Mutating a minibinder against a Myxococcota DUF86 protein

The target was a DUF86 domain-containing protein from Myxococcota, possibly a single domain of it: MVDREVFARRLARLEELLTSLRELASVERETFLADRALQAQAERWLHLAAECALDLASHLIADKGWQTPVTYREAFRTLEQRGVLPPDLAKKMEGWAGLRNVLVHMYLDVDHATIHEILRNDLDELEAFARAVAGAT

Its site consisted of helices and a connecting loop, with hydrophobic side chains lying among charged ones. The starting binder was a helical protein of 83 residues: SELEELREELREIEERLSKIKSSEEAEELRRKLERLIERVKENGFGHDAVLILQQLAKAAKDADNPEKVEKAKRVVRNWVALQ

Computed backbone of the complex, before any changes:
Amino acid sequence: MVDREVFARRLARLEELLTSLRELASVERETFLADRALQAQAERWLHLAAECALDLASHLIADKGWQTPVTYREAFRTLEQRGVLPPDLAKKMEGWAGLRNVLVHMYLDVDHATIHEILRNDLDELEAFARAVAGAT
Amino acid sequence: SELEELREELREIEERLSKIKSSEEAEELRRKLERLIERVKENGFGHDAVLILQQLAKAAKDADNPEKVEKAKRVVRNWVALQ
Repeated sequence: MVDREVFARRLARLEELLTSLRELASVERETFLADRALQAQAERWLHLAAECALDLASHLIADKGWQTPVTYREAFRTLEQRGVLPPDLAKKMEGWAGLRNVLVHMYLDVDHATIHEILRNDLDELEAFARAVAGAT
Repeated sequence: SELEELREELREIEERLSKIKSSEEAEELRRKLERLIERVKENGFGHDAVLILQQLAKAAKDADNPEKVEKAKRVVRNWVALQ
């Protein structure tokens, strides 16, 4: 019972992050590339959105009593195998887990043009994920 | 698997990067990396793979700088270890 309320709060958190990321996506490319504060904000919100997605996947797996995955990528494969995510979306979500690892653990000087491309082109993947896991509860 | 194929290509690219002797070899490696980046995007690989390949492409442009080459190799090895 308490677990369903936590799940709903995490889903709402992801949707709030997506709203914020869409606002950053509206920033013109050259403006984004020239502004270190916008770049840092995008990297932080992308990392938090990916973490929310990982947490939602883990919560759903635990709530369903499915085998606990060893890795983040395995969590999304489990959701695919159980019919929660279509295969294409599951593969894209594995990519979001990888992005989070790069942003959090590798301390790279990442290519900000690529970050801006993610903002403009790939946020629908997180929205589709949110819809899929909401429908599975 | 697609990930195992990428790992093998990364190892080959690292070896070529360490052995660049000319600007022509550097440019050939850079073009290979650009094609690999496009392939990774088209096949739905994760965003992390794109960012890692871009580190290698940067190093290929500065292949005569041993510090940048070694940094790029460490980044790739760390990324592979996390997979």

All structures and outcomes here were computed predictions, with no experiments behind them. Each mutant was made from the best binder so far, the incumbent, and compared with it.

The first mutant combined Gln54His in helix 3 with Val75Phe, Asn78Asp and Leu82Glu in helix 4. Gln54 had hydrogen-bonded to target Thr114, Val75 had touched target Leu108, and Leu82 and, faintly, Asn78 had met target Met106. The prediction flagged an affinity gain, and all four were kept. The pose shifted: Phe75 lay against target His105 and Met106, while Glu82 formed a salt bridge with target Arg73 and a hydrogen bond with target Asn101. His54 lacked the old hydrogen bond and Asp78 made no lasting contact, so the new ring and charge pair were the likelier contributors.

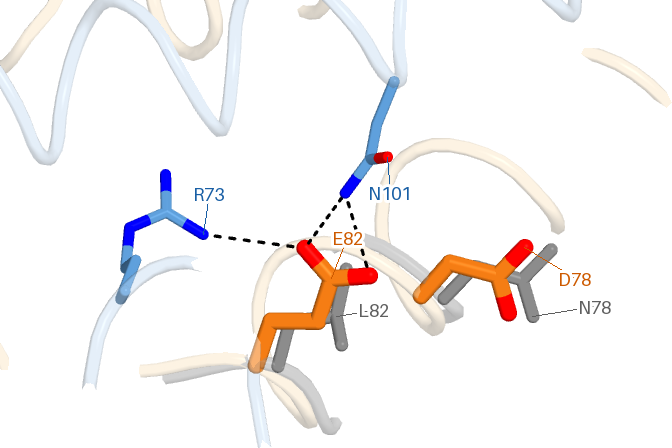
Leu82Glu and Asn78Asp near target Arg73 and Asn101, with the old binder laid onto the new pose, old side chains gray, new ones orange and target residues blue. Here and below, any dashes link polar atoms that lie close in one sampled model; the description keeps to bonds found in a majority of the models.

Next came Asp48Pro, Gln55His and Phe75Val. Asp48 had paired with target Arg73, Gln55 had hydrogen-bonded to target Asp109, and Phe75 had covered target His105 and Met106. These changes decreased predicted affinity and were dropped. The salt bridge and hydrogen bond disappeared, and Val75 reached only target His105. Proline may also have strained helix 3.

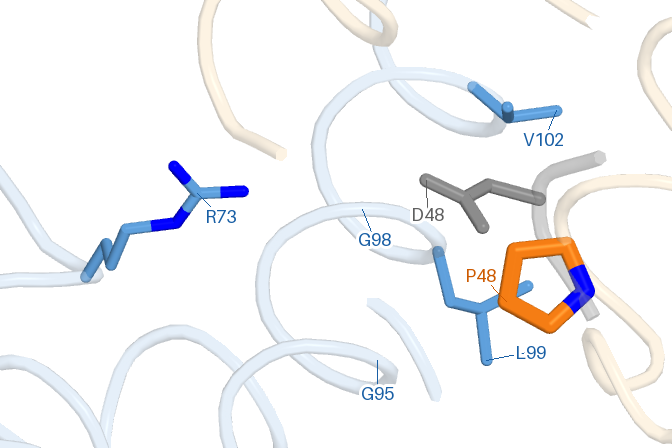
Asp48Pro with target Arg73, Gly95, Gly98 and Leu99.

Ala26Gly in helix 2, Ala49Leu in helix 3 and Asp62Asn in a loop replaced residues with no lasting hold on the target. Against the incumbent, they raised computed affinity and were kept. The new residues also stayed off the target, and small hydrogen-bond changes elsewhere did not clearly explain the gain.

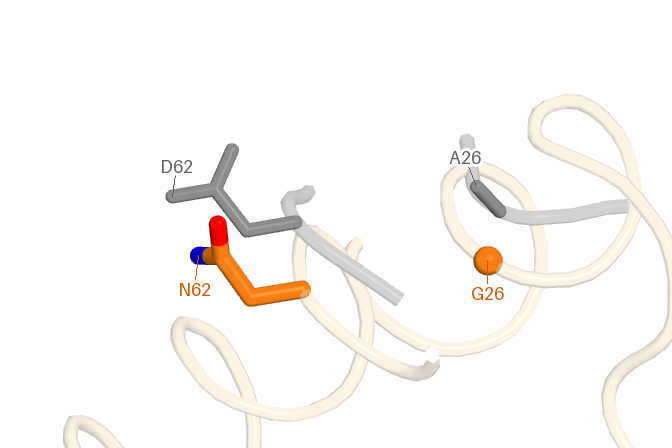
Ala26Gly and Asp62Asn, with no target residue close enough to draw.

His47Ala was paired with Lys68Phe. In helix 3, His47 had touched target Ile118 and hydrogen-bonded to target Asp122, while Lys68 in helix 4 had grazed target Asp109. This mutant was predicted to associate more readily and became the incumbent. Ala47 still met target Ile118, and Phe68 had no regular partner. Perhaps histidine had been too bulky or polar for that spot, though neither mutation was tested alone.

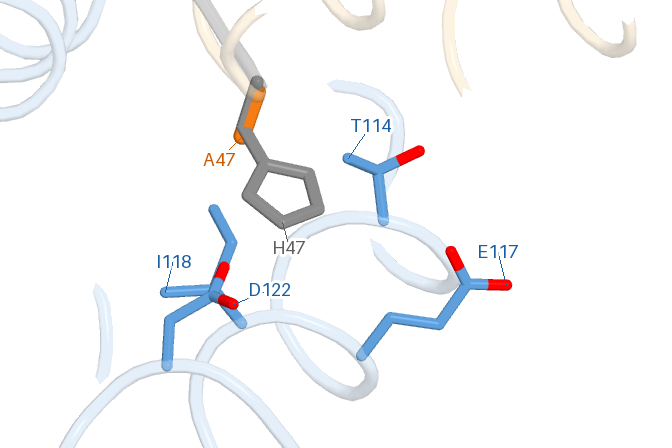
His47Ala with target Thr114, Glu117, Ile118 and Asp122.

Asp48Phe, Leu51Tyr, Gln55Leu and Glu82Asp followed. Both acids had paired with target Arg73, Leu51 had rested on target Val102, Asp111 and Thr114, and Gln55 on target Met106. The set was predicted to be highly detrimental to binding and was discarded. The binder could not be placed reliably, leaving no contacts to read. Crowding by the rings and disrupted charge pairing were plausible causes.

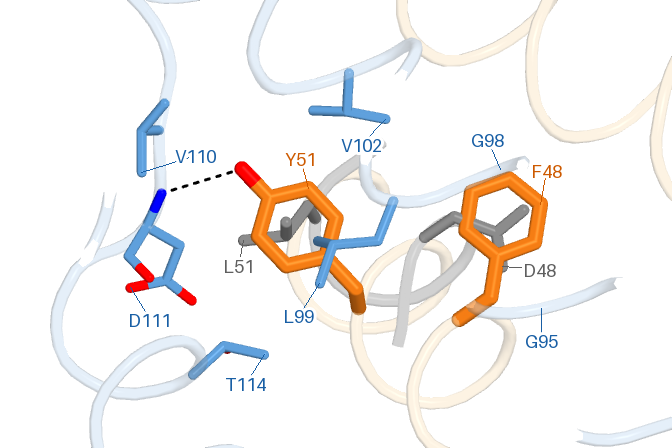
Leu51Tyr and Asp48Phe with target Gly98, Leu99, Val102 and Thr114.

His54Ala alone trimmed a side chain that had leaned on target Asp111. It was flagged as a predicted affinity gain and carried forward. Alanine kept that contact, binder Asp48 settled against target Gly95 and Leu99, and binder Phe45 gained a backbone hydrogen bond with target Lys92. The smaller residue probably let helix 3 seat better.

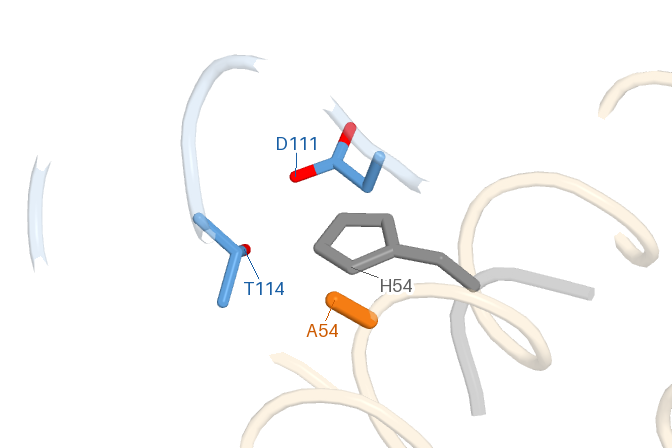
His54Ala with target Asp111 and Thr114.

Lys41Glu, Lys58Tyr, Phe68Tyr and Lys71Arg came together. Lys41 in helix 2 had paired with target Glu117, Lys58 and Phe68 had brushed the target loop around Asp109, and Lys71 had touched target Met106. The changes sharply decreased modelled affinity and were dropped. Arg71 paired with target Asp109, but the salt bridge at position 41 vanished and binder Gln55 lost its hydrogen bonds to the loop backbone. Those losses may have outweighed the new pair.

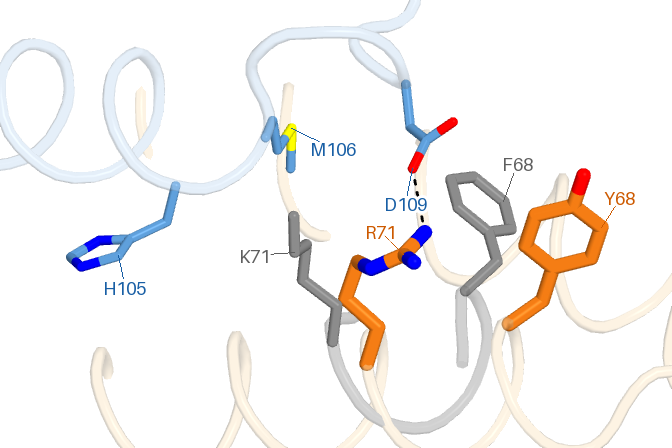
Lys71Arg and Phe68Tyr with target His105, Met106 and Asp109.

Phe45Lys and Ala47Glu altered, respectively, a loop residue lying against target Lys91 and the methyl group touching target Ile118. With the incumbent as baseline, they greatly lowered predicted affinity and were rejected. No dependable docking arrangement emerged. Glutamate probably fitted poorly between hydrophobic side chains and target Asp122, and the new lysine may have repelled target Lys91 and Lys92.

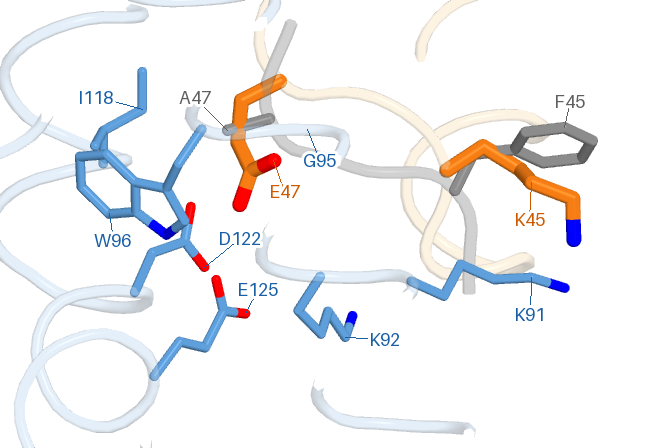
Ala47Glu and Phe45Lys with target Lys91, Lys92, Ile118 and Asp122.

Phe45Tyr and Ala47Val started from those same contacts. The mutant was expected to associate more readily than the incumbent, and replaced it. Tyr45 behaved as phenylalanine had, whereas Val47 reached target Trp96, Leu99, Ile118 and Asp122. A compact, nonpolar branch apparently filled space that alanine had left open.

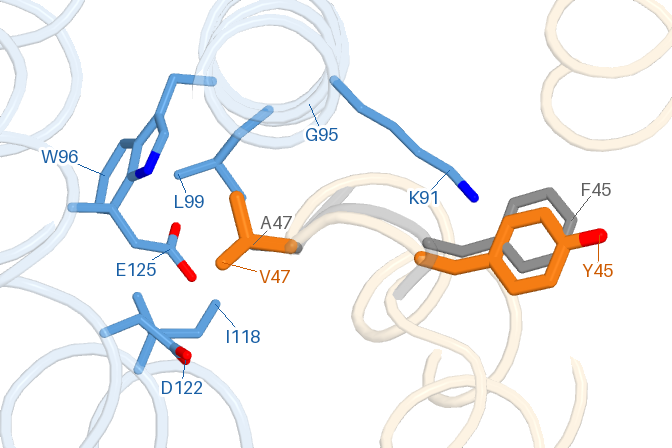
Ala47Val and Phe45Tyr with target Lys91, Trp96, Leu99 and Ile118.

Leu51Phe, Ala54Ser and Gln55Leu all fell in helix 3. Leu51 had nestled among target Leu99, Val102, Val110, Thr114 and Ile115, Ala54 had touched target Asp111 and Thr114, and Gln55 had bonded to the backbone of target Asp109 and Asp111. The trio was computed to be detrimental to binding and was dropped. Phe51 kept the same neighbours and Ser54 added hydrogen bonds, but leucine could not make glutamine's bonds to the loop, a likely cost.

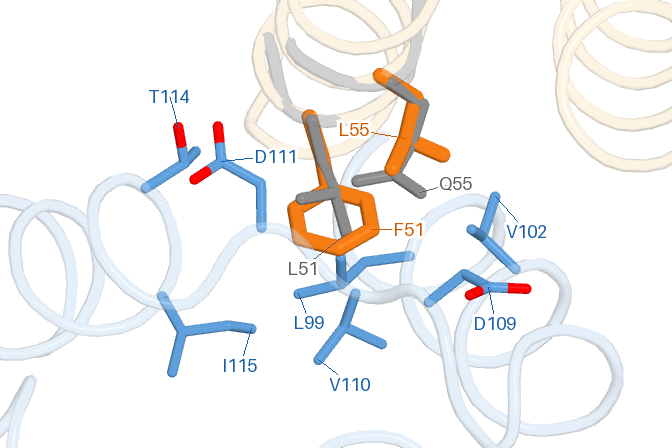
Leu51Phe and Gln55Leu with target Leu99, Val102, Asp109 and Asp111.

Lys41Tyr, Ile52Tyr and Phe75Tyr were tried next. Lys41 had paired with target Glu117, Ile52 had touched target Val102, and Phe75 had spanned target Val102, His105 and Met106. The prediction flagged a large affinity loss, so the incumbent stayed. Tyr41 bonded to target Asp122 and Tyr52 to the backbone of target Gly98, but the salt bridge went and Tyr75 retained only target Val102. The new bonds seemingly could not repay those losses.

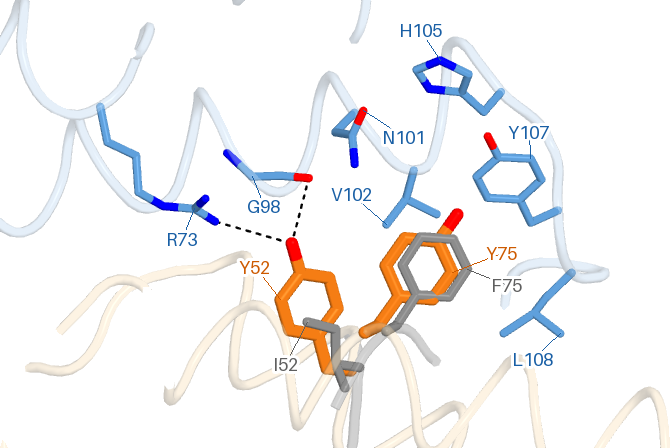
Phe75Tyr and Ile52Tyr with target Gly98, Val102 and His105.

Tyr45Phe removed the hydroxyl from the ring beside target Lys91. The change did not appreciably alter predicted affinity, and tyrosine stayed. The contact with target Lys91 faded, but the backbone bond to target Lys92 survived. The hydroxyl thus looked dispensable, pointing to Val47 as the source of the earlier paired gain.

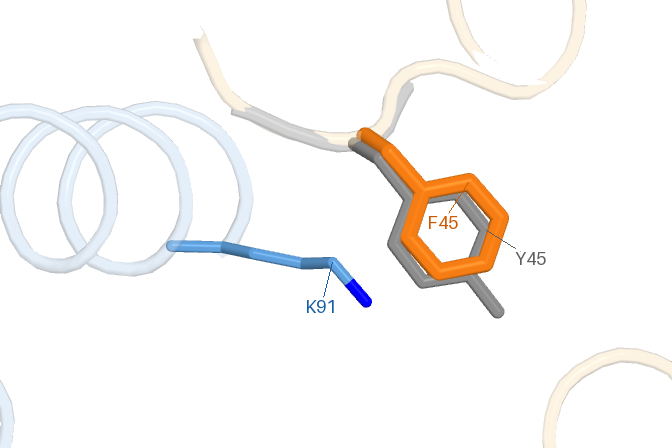
Tyr45Phe with target Lys91.

Lys41Arg exchanged the partner of target Glu117. It kept computed affinity near baseline and was not adopted. Arginine paired with target Asp122 instead, suggesting that either salt bridge served about equally.

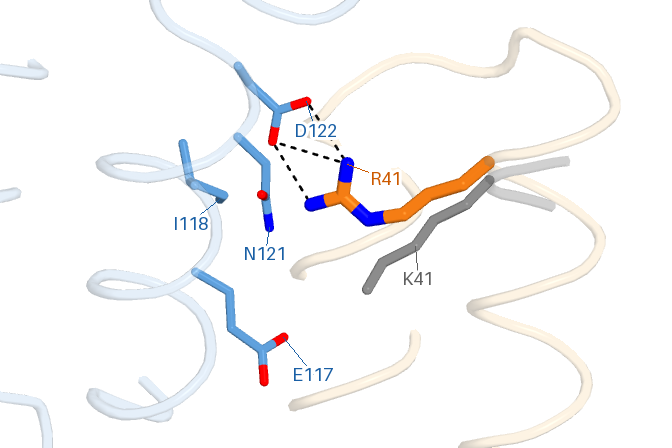
Lys41Arg with target Glu117, Ile118, Asn121 and Asp122.

Ala54Ile came with Glu82Ile. Ala54 had sat against target Asp111 and Thr114, and Glu82 had made a salt bridge with target Arg73 and a backbone hydrogen bond with target Arg77. The mutant was predicted to associate far less readily and was discarded. Ile82 still touched target Arg73 but lost both polar links. Ile54 kept its neighbours, yet binder Leu51 came away from target Leu99, as though the added bulk had propped up the helix.

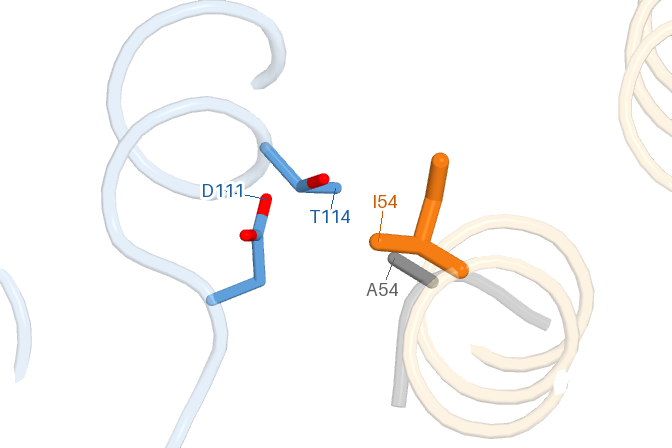
Ala54Ile with target Asp111 and Thr114.

Val50Ala accompanied Gln55Lys. Val50 had only skimmed target Thr114, while Gln55 had gripped the target loop backbone. The pair was modelled as strongly detrimental to binding and was dropped. Lys55 formed a salt bridge with target Asp109 but gave up the backbone bonds, and both it and binder Leu51 lost target Val110. Charge was apparently a poor substitute for the amide's fit.

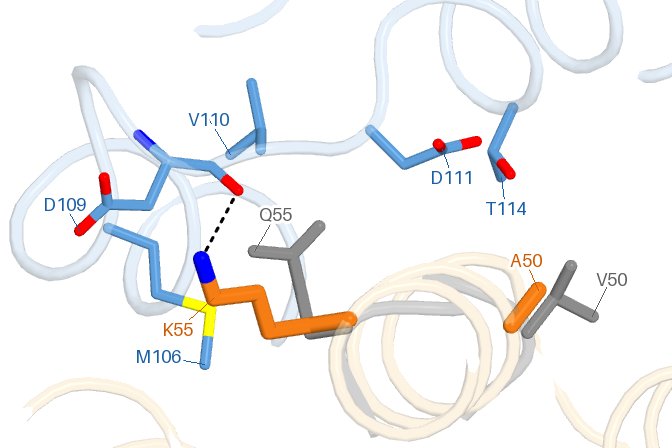
Gln55Lys and Val50Ala with target Met106, Asp109, Val110 and Thr114.

Ile52Thr and Glu82Ile changed residues that had engaged target Val102 and Arg73, respectively. They were flagged as a predicted affinity loss and left out. Thr52 scarcely reached its partner and Ile82 again lacked the salt bridge, so either could have been responsible.

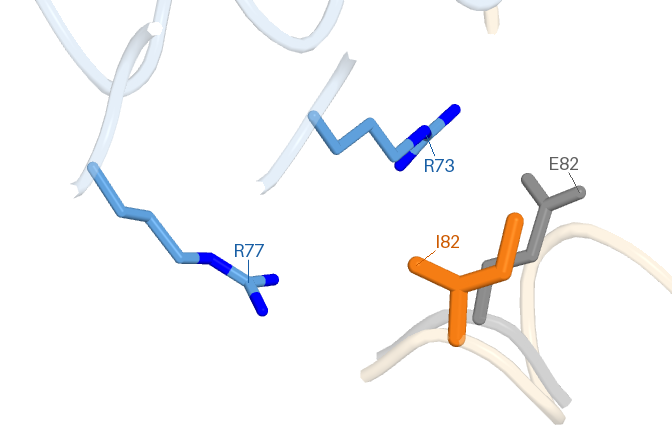
Glu82Ile with target Arg73 and Arg77.

The best design overall carried Ala26Gly, Phe45Tyr, His47Val, Ala49Leu, Gln54Ala, Asp62Asn, Lys68Phe, Val75Phe, Asn78Asp and Leu82Glu. It had a confidently modelled interface and was predicted to bind far better than the start: SELEELREELREIEERLSKIKSSEEGEELRRKLERLIERVKENGYGVDLVLILAQLAKAAKNADNPEFVEKAKRFVRDWVAEQ

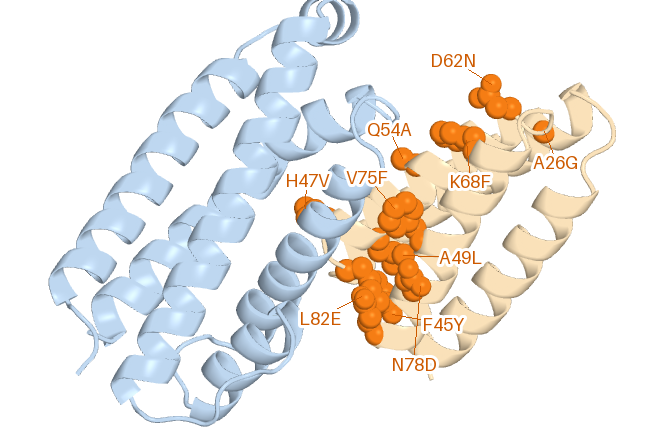
The final complex, with the target pale blue, the binder pale orange and side chains differing from the start as orange spheres.

The predictions favored a binder whose helix 3 offered compact nonpolar side chains: Val47 toward target Trp96 and Ile118, Leu51 and Ile52 around target Val102, and a small Ala54 against target Asp111 and Thr114. Gln55 held the target loop backbone, and Phe75 covered target His105 and Met106. At the edges, the preferred designs placed Asp48 and Glu82 beside target Arg73, lysine or arginine at 41 near target Glu117 and Asp122, and tyrosine or phenylalanine at 45.

The things to avoid, inferred mostly from combined mutations, were a charge at 47, bulk at 54, aromatic rings at 48, 51 or 52, and loss of the acids facing target Arg73. Every mutant that replaced Gln55 or Phe75 was also predicted to bind worse, even when it gained a hydrogen bond or salt bridge in exchange.